How can a binder grip a surface where acidic side chains, which favor water or a positive partner, lie among hydrophobic groups and exposed strand backbone? That is the problem posed to a nanobody by this site on a Regulator of ribonuclease activity B domain-containing protein from Pseudomonadota.

Target sequence: MSLNLPLVDEARLAAEWEADKAVLANLAANGDVARIARPVDVSFKGSEKDFERVLTIASQFGFVELDREEDEDGDLFLFLECEQPVDEQSIRALTRKCLQIEILCGVEYDGWGCEARTGGVH

Starting nanobody: EVQLVESGGGLVQPGRSLTLSCAASGFKSRITYTGWYRQAPGKQRELVAAIRGRKINYADSVKGRFTISRDNAKNSIYLQMNSLRPEDTALYYCAAWGIGRGGEWYWGQGTQVTVSS

Nothing here is measured in a lab: all structures and outcomes are computed predictions. Numbering is sequential along each chain and follows no antibody scheme. Every mutation is in the binder, and each mutant is compared with the reference, the best design so far.

What happens when W97K and R101I enter CDR3 together?

Result: The mutant is a poorer predicted binder. Binder W97 hydrogen-bonds to the backbone of target C114 and rests against E115, while binder R101 only grazes target V23. The mutant has no reliable modelled placement, and neither mutation can be blamed alone.

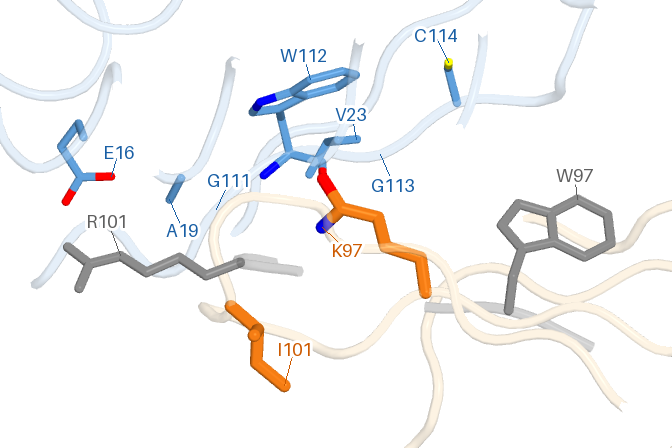
W97K and R101I near target V23 and C114, with old side chains gray, new ones orange and target residues blue. Here and below, any dashes link polar atoms that lie close in one sampled model; the text counts only contacts that most of the models share.

What about W97V by itself?

Result: It underperforms in silico, and its position on the target is uncertain. Valine may be too small to replace tryptophan against target E115, and its side chain cannot hydrogen-bond to C114.

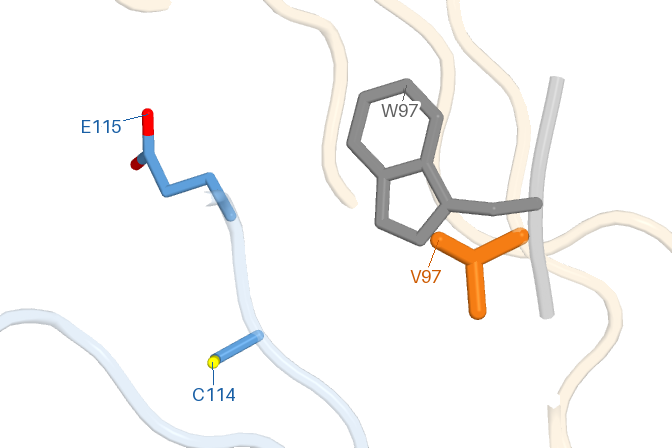
W97V beside target C114 and E115.

How does the pair S29D and G100E fare?

Result: It comes out behind in the prediction. Binder S29 hardly meets target E72, whereas binder G100 shares a backbone hydrogen bond with target W112. Adding acids near an acidic surface may cause repulsion, but no dependable structure shows this.

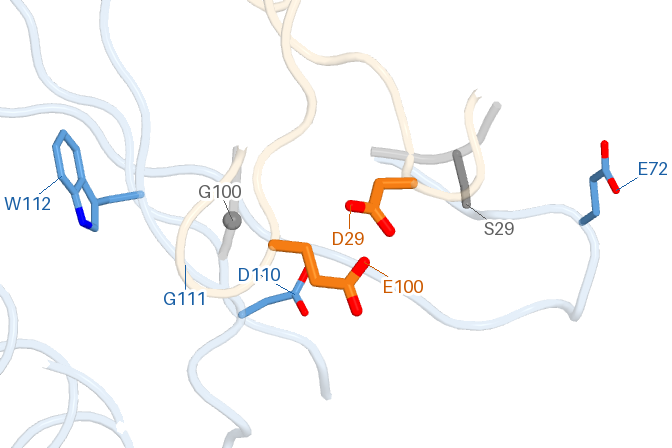
S29D and G100E with target E72, D110 and W112.

What does G53S do in CDR2?

Result: Predicted binding stays about the same, so the mutation is not kept. Serine turns a glancing contact with target D67 into a hydrogen bond, and binder R30 and R101 also gain contacts. The new bond may merely replace one with water.

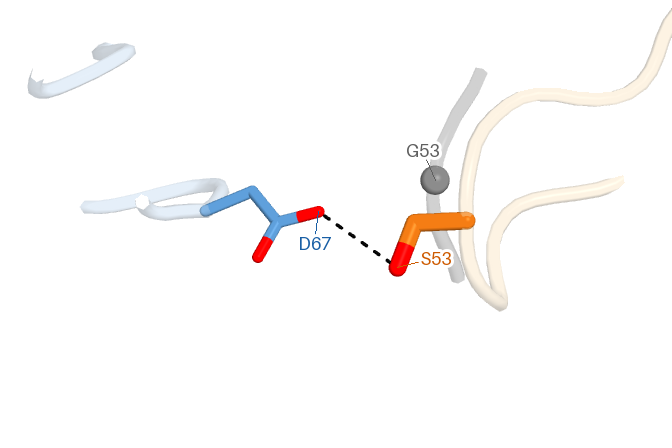
G53S beside target D67.

How does W97I compare with the reference?

Result: It is predicted to diminish binding, and no clear docking arrangement emerges. Like valine, isoleucine lacks the ring that meets target C114 and E115, suggesting that hydrophobicity alone is insufficient here.

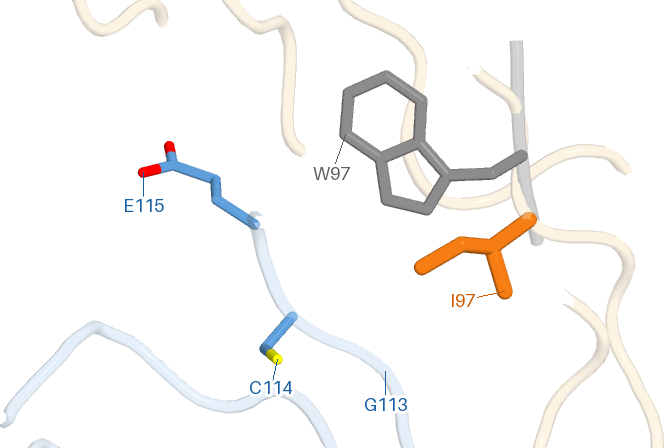
W97I near target G113, C114 and E115.

What follows from Y33K in CDR1?

Result: The mutation is predicted to destabilize the complex. Tyrosine both leans on target D41 and hydrogen-bonds to it. Lysine could in principle pair with that acid, but the mutant cannot be placed with confidence, hinting that ring shape matters more than charge.

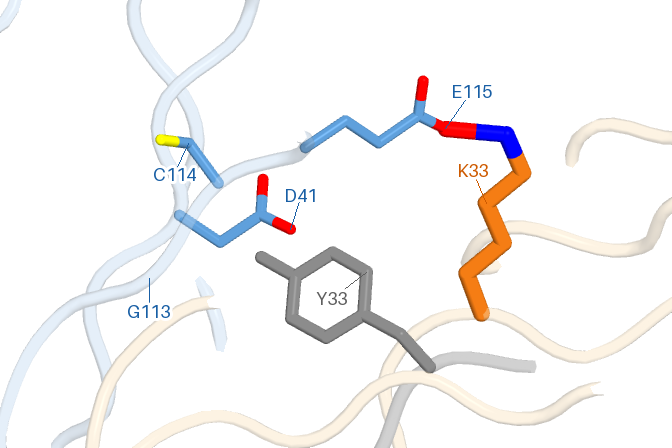
Y33K near target D41, G113 and C114.

What if the mutation is G53F?

Result: This is a far better predicted binder and becomes the reference. Where glycine scarcely reaches target D67, phenylalanine lies against target L66, D67 and F79, although binder N57 loses its packing with target E115. Since serine makes little difference, covering this largely hydrophobic patch probably explains the gain.

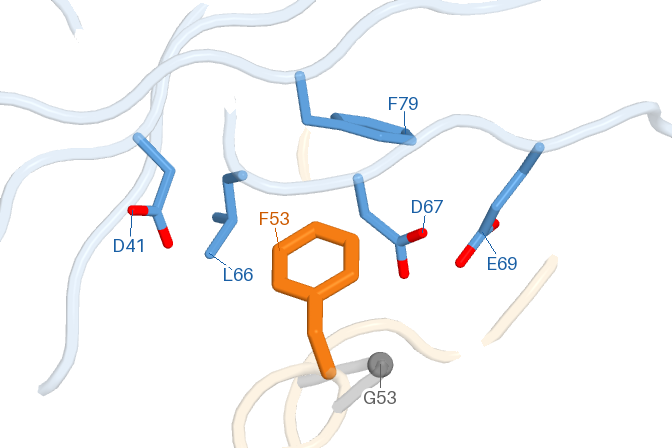
G53F with target L66, D67 and F79.

With F53 in place, what does N57W do?

Result: The mutant falls behind in the prediction. Asparagine's hydrogen bond to target E115 disappears, and tryptophan finds no lasting partner. Binder F53 also loses contact with target D67, so the bulk may disturb CDR2.

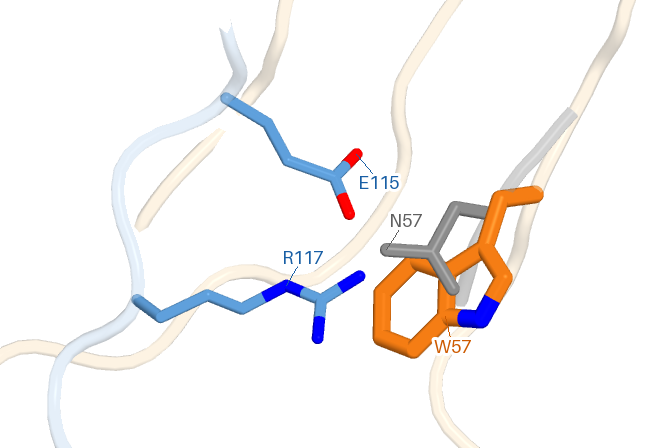
N57W near target E115 and R117.

How do S29R and W97F perform together?

Result: They outperform the reference in silico, and both are carried forward. Binder W97, by now resting on target V23, gives way to a phenylalanine against target G113, while position 29 has no persistent contact before or after. Binder Y33 gains packing with target D41, among other shifts. The smaller ring may fit better and the positive charge may suit the acidic target, but their contributions cannot be separated.

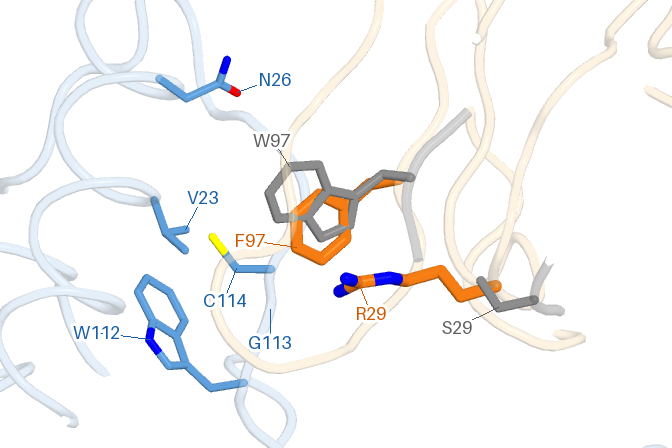
S29R and W97F, with target V23, W112 and G113.

What is the effect of I99M?

Result: The prediction is essentially level, and I99 stays. Methionine keeps isoleucine's contacts with target F79 and W112 and adds D41, V42 and S43. Losses elsewhere, including binder W107's hydrogen bond to target N30, may offset the gains.

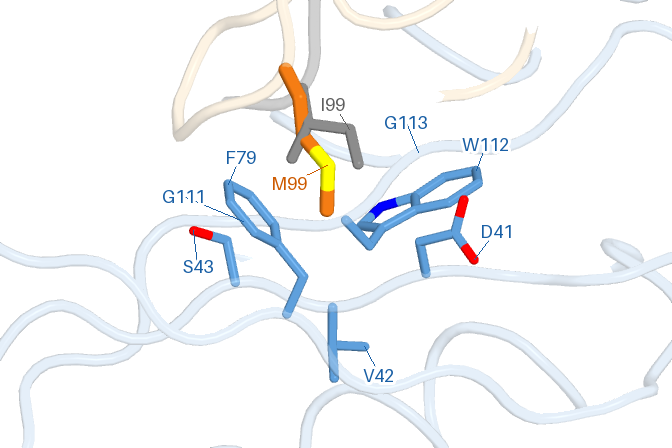
I99M among target D41, V42, S43, F79 and W112.

How does F97R fare?

Result: It is a poorer predicted binder. Arginine retains contact with target G113, forms a salt bridge with D41 and hydrogen-bonds to the W112 backbone, but binder I99 loses its packing with target W112. Burying a charge and disturbing neighbors may cost more than the new bonds return.

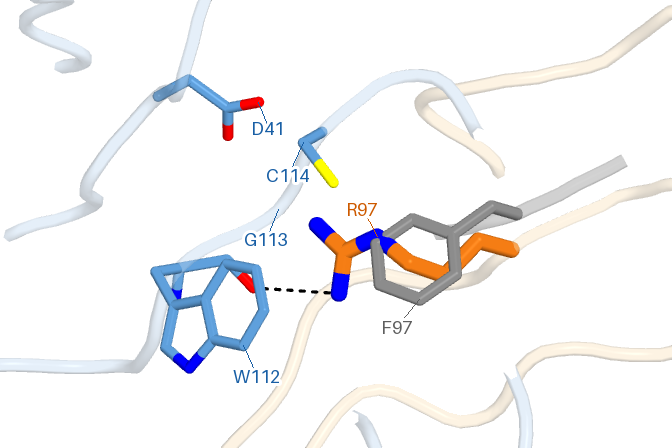
F97R with target D41, W112 and G113.

What comes of the conservative swap R54K?

Result: It is predicted to boost binding and joins the reference. Both side chains form a salt bridge with target D67, and binder R52 loses contact with target L66, so the contacts do not explain the improvement.

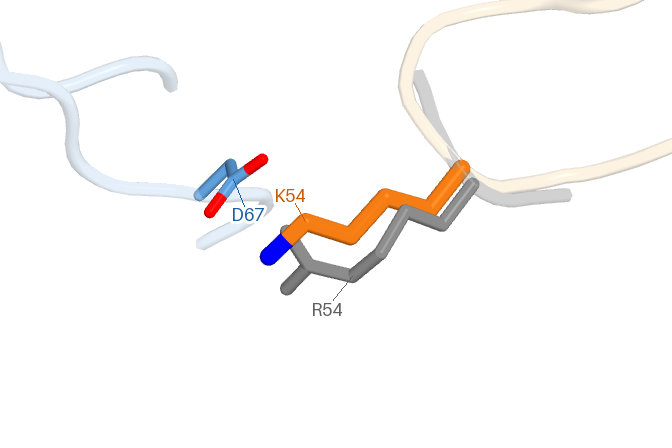
R54K beside target D67.

What about G103F in CDR3?

Result: The mutant underperforms in silico. Glycine just brushes target V23, whereas phenylalanine presses against V23, W112 and G113. Despite the added contact, the loop may need glycine's flexibility or small size, and binder R101 loses its packing with target D110.

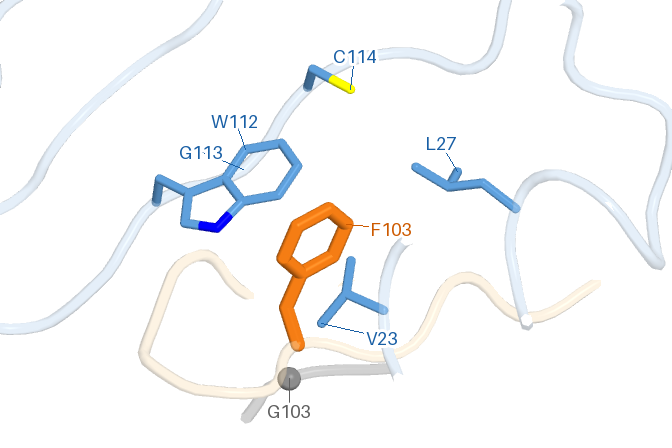
G103F near target V23, W112 and G113.

What happens with Y33H?

Result: It comes out ahead in the prediction and is kept. Histidine preserves the hydrogen bond to target D41 and the packing with D41, G113 and C114, giving up tyrosine's bond to the G113 backbone. The smaller ring may let the framework settle, as binder R45 and E46 gain contacts with target N30 and G120, respectively.

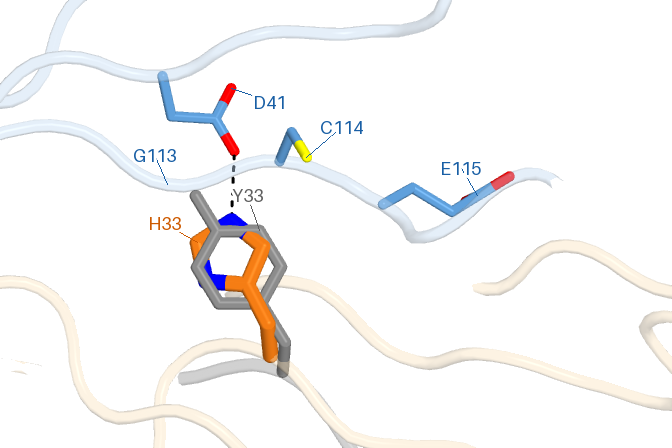
Y33H with target D41, G113 and C114.

What does K54M change?

Result: Predicted binding is about unchanged, and K54 remains. In this reference lysine only skims target D67, and methionine holds no steady contact, so there seems little to lose.

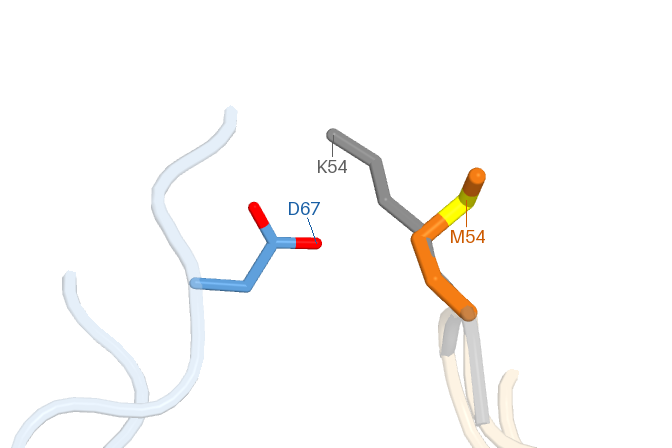
K54M beside target D67.

How does the arginine-to-lysine swap R52K turn out?

Result: The mutant is a far poorer predicted binder. Lysine keeps the salt bridges to target D41 and E81 but packs against D41 instead of P39. Binder Y37, E46 and A50 also lose contacts with target T118, G120 and E115, respectively. Arginine's broad, flat tip may set a geometry that charge alone cannot.

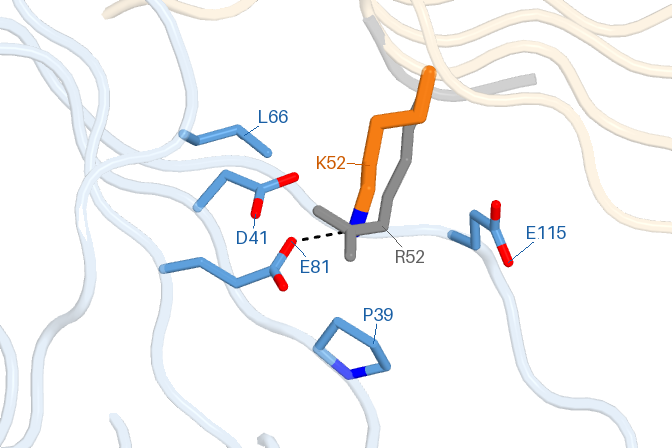
R52K among target P39, D41 and E81.

What is the outcome of H33M?

Result: It is predicted to diminish binding. Methionine touches target C114 and E115 but gives up histidine's contacts with G113 and D41, including the hydrogen bond that probably helps anchor CDR1.

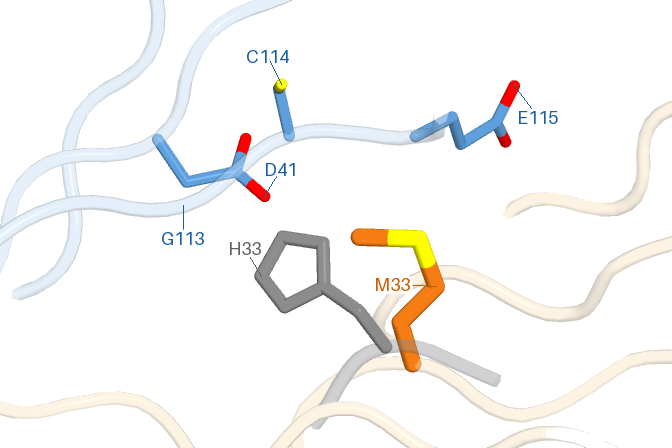
H33M near target D41, C114 and E115.

How does a larger ring, H33W, do?

Result: It comes out behind in the prediction. Tryptophan hydrogen-bonds to and lies against target E115, abandoning D41, G113 and C114. It may be too large for the space histidine occupies.

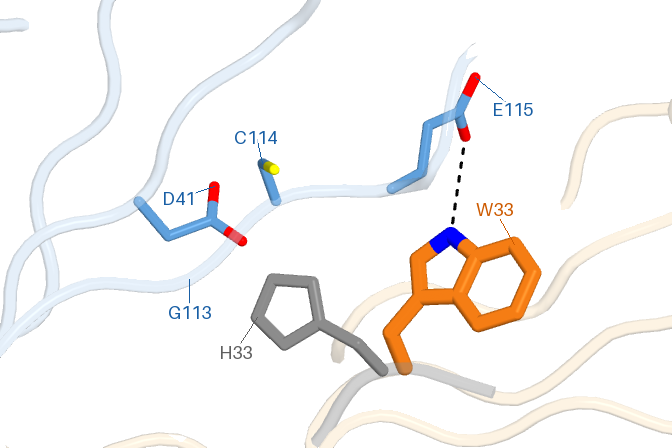
H33W near target D41, G113 and E115.

The best design overall carries S29R, Y33H, G53F, R54K and W97F. It is a far better predicted binder than the start, with a confidently modelled interface.

Final sequence: EVQLVESGGGLVQPGRSLTLSCAASGFKRRITHTGWYRQAPGKQRELVAAIRFKKINYADSVKGRFTISRDNAKNSIYLQMNSLRPEDTALYYCAAFGIGRGGEWYWGQGTQVTVSS

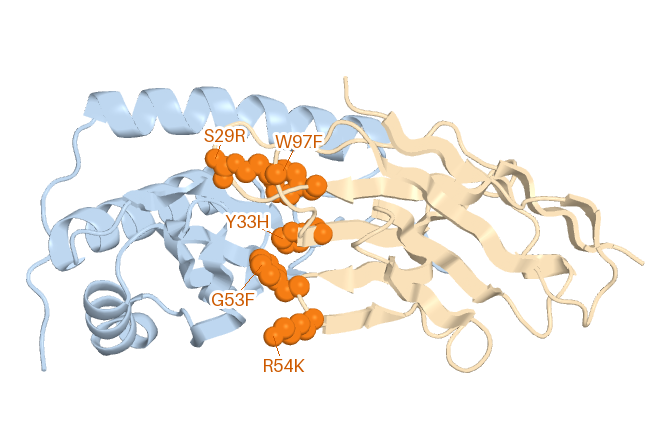
The whole final complex, with the target pale blue, the binder pale orange and side chains that differ from the start as orange spheres.

The predictions favor rings of suitable size at three binder positions: F53 over target L66 and F79, F97 against target W112 and G113, and H33 hydrogen-bonded to target D41. Binder position 99 adds hydrophobic packing and accepts isoleucine or methionine.

Around this core, they favor positive groups facing the acids, above all arginine at binder position 52, which bridges target D41 and E81. Position 54 prefers lysine to arginine but also tolerates methionine. In the final model, binder R29, R30 and K55 pair with target D110, E69 and E81, respectively, binder N57 hydrogen-bonds to target E115, and the framework holds the target loop from A116 to G120.

The predictions disfavor aliphatic or charged residues at binder position 97, lysine, methionine or tryptophan at 33, lysine at 52, and bulky rings at 57 or 103. On this surface, extra contacts or salt bridges do not by themselves make a better predicted binder; the shape of the side chain appears to matter at least as much.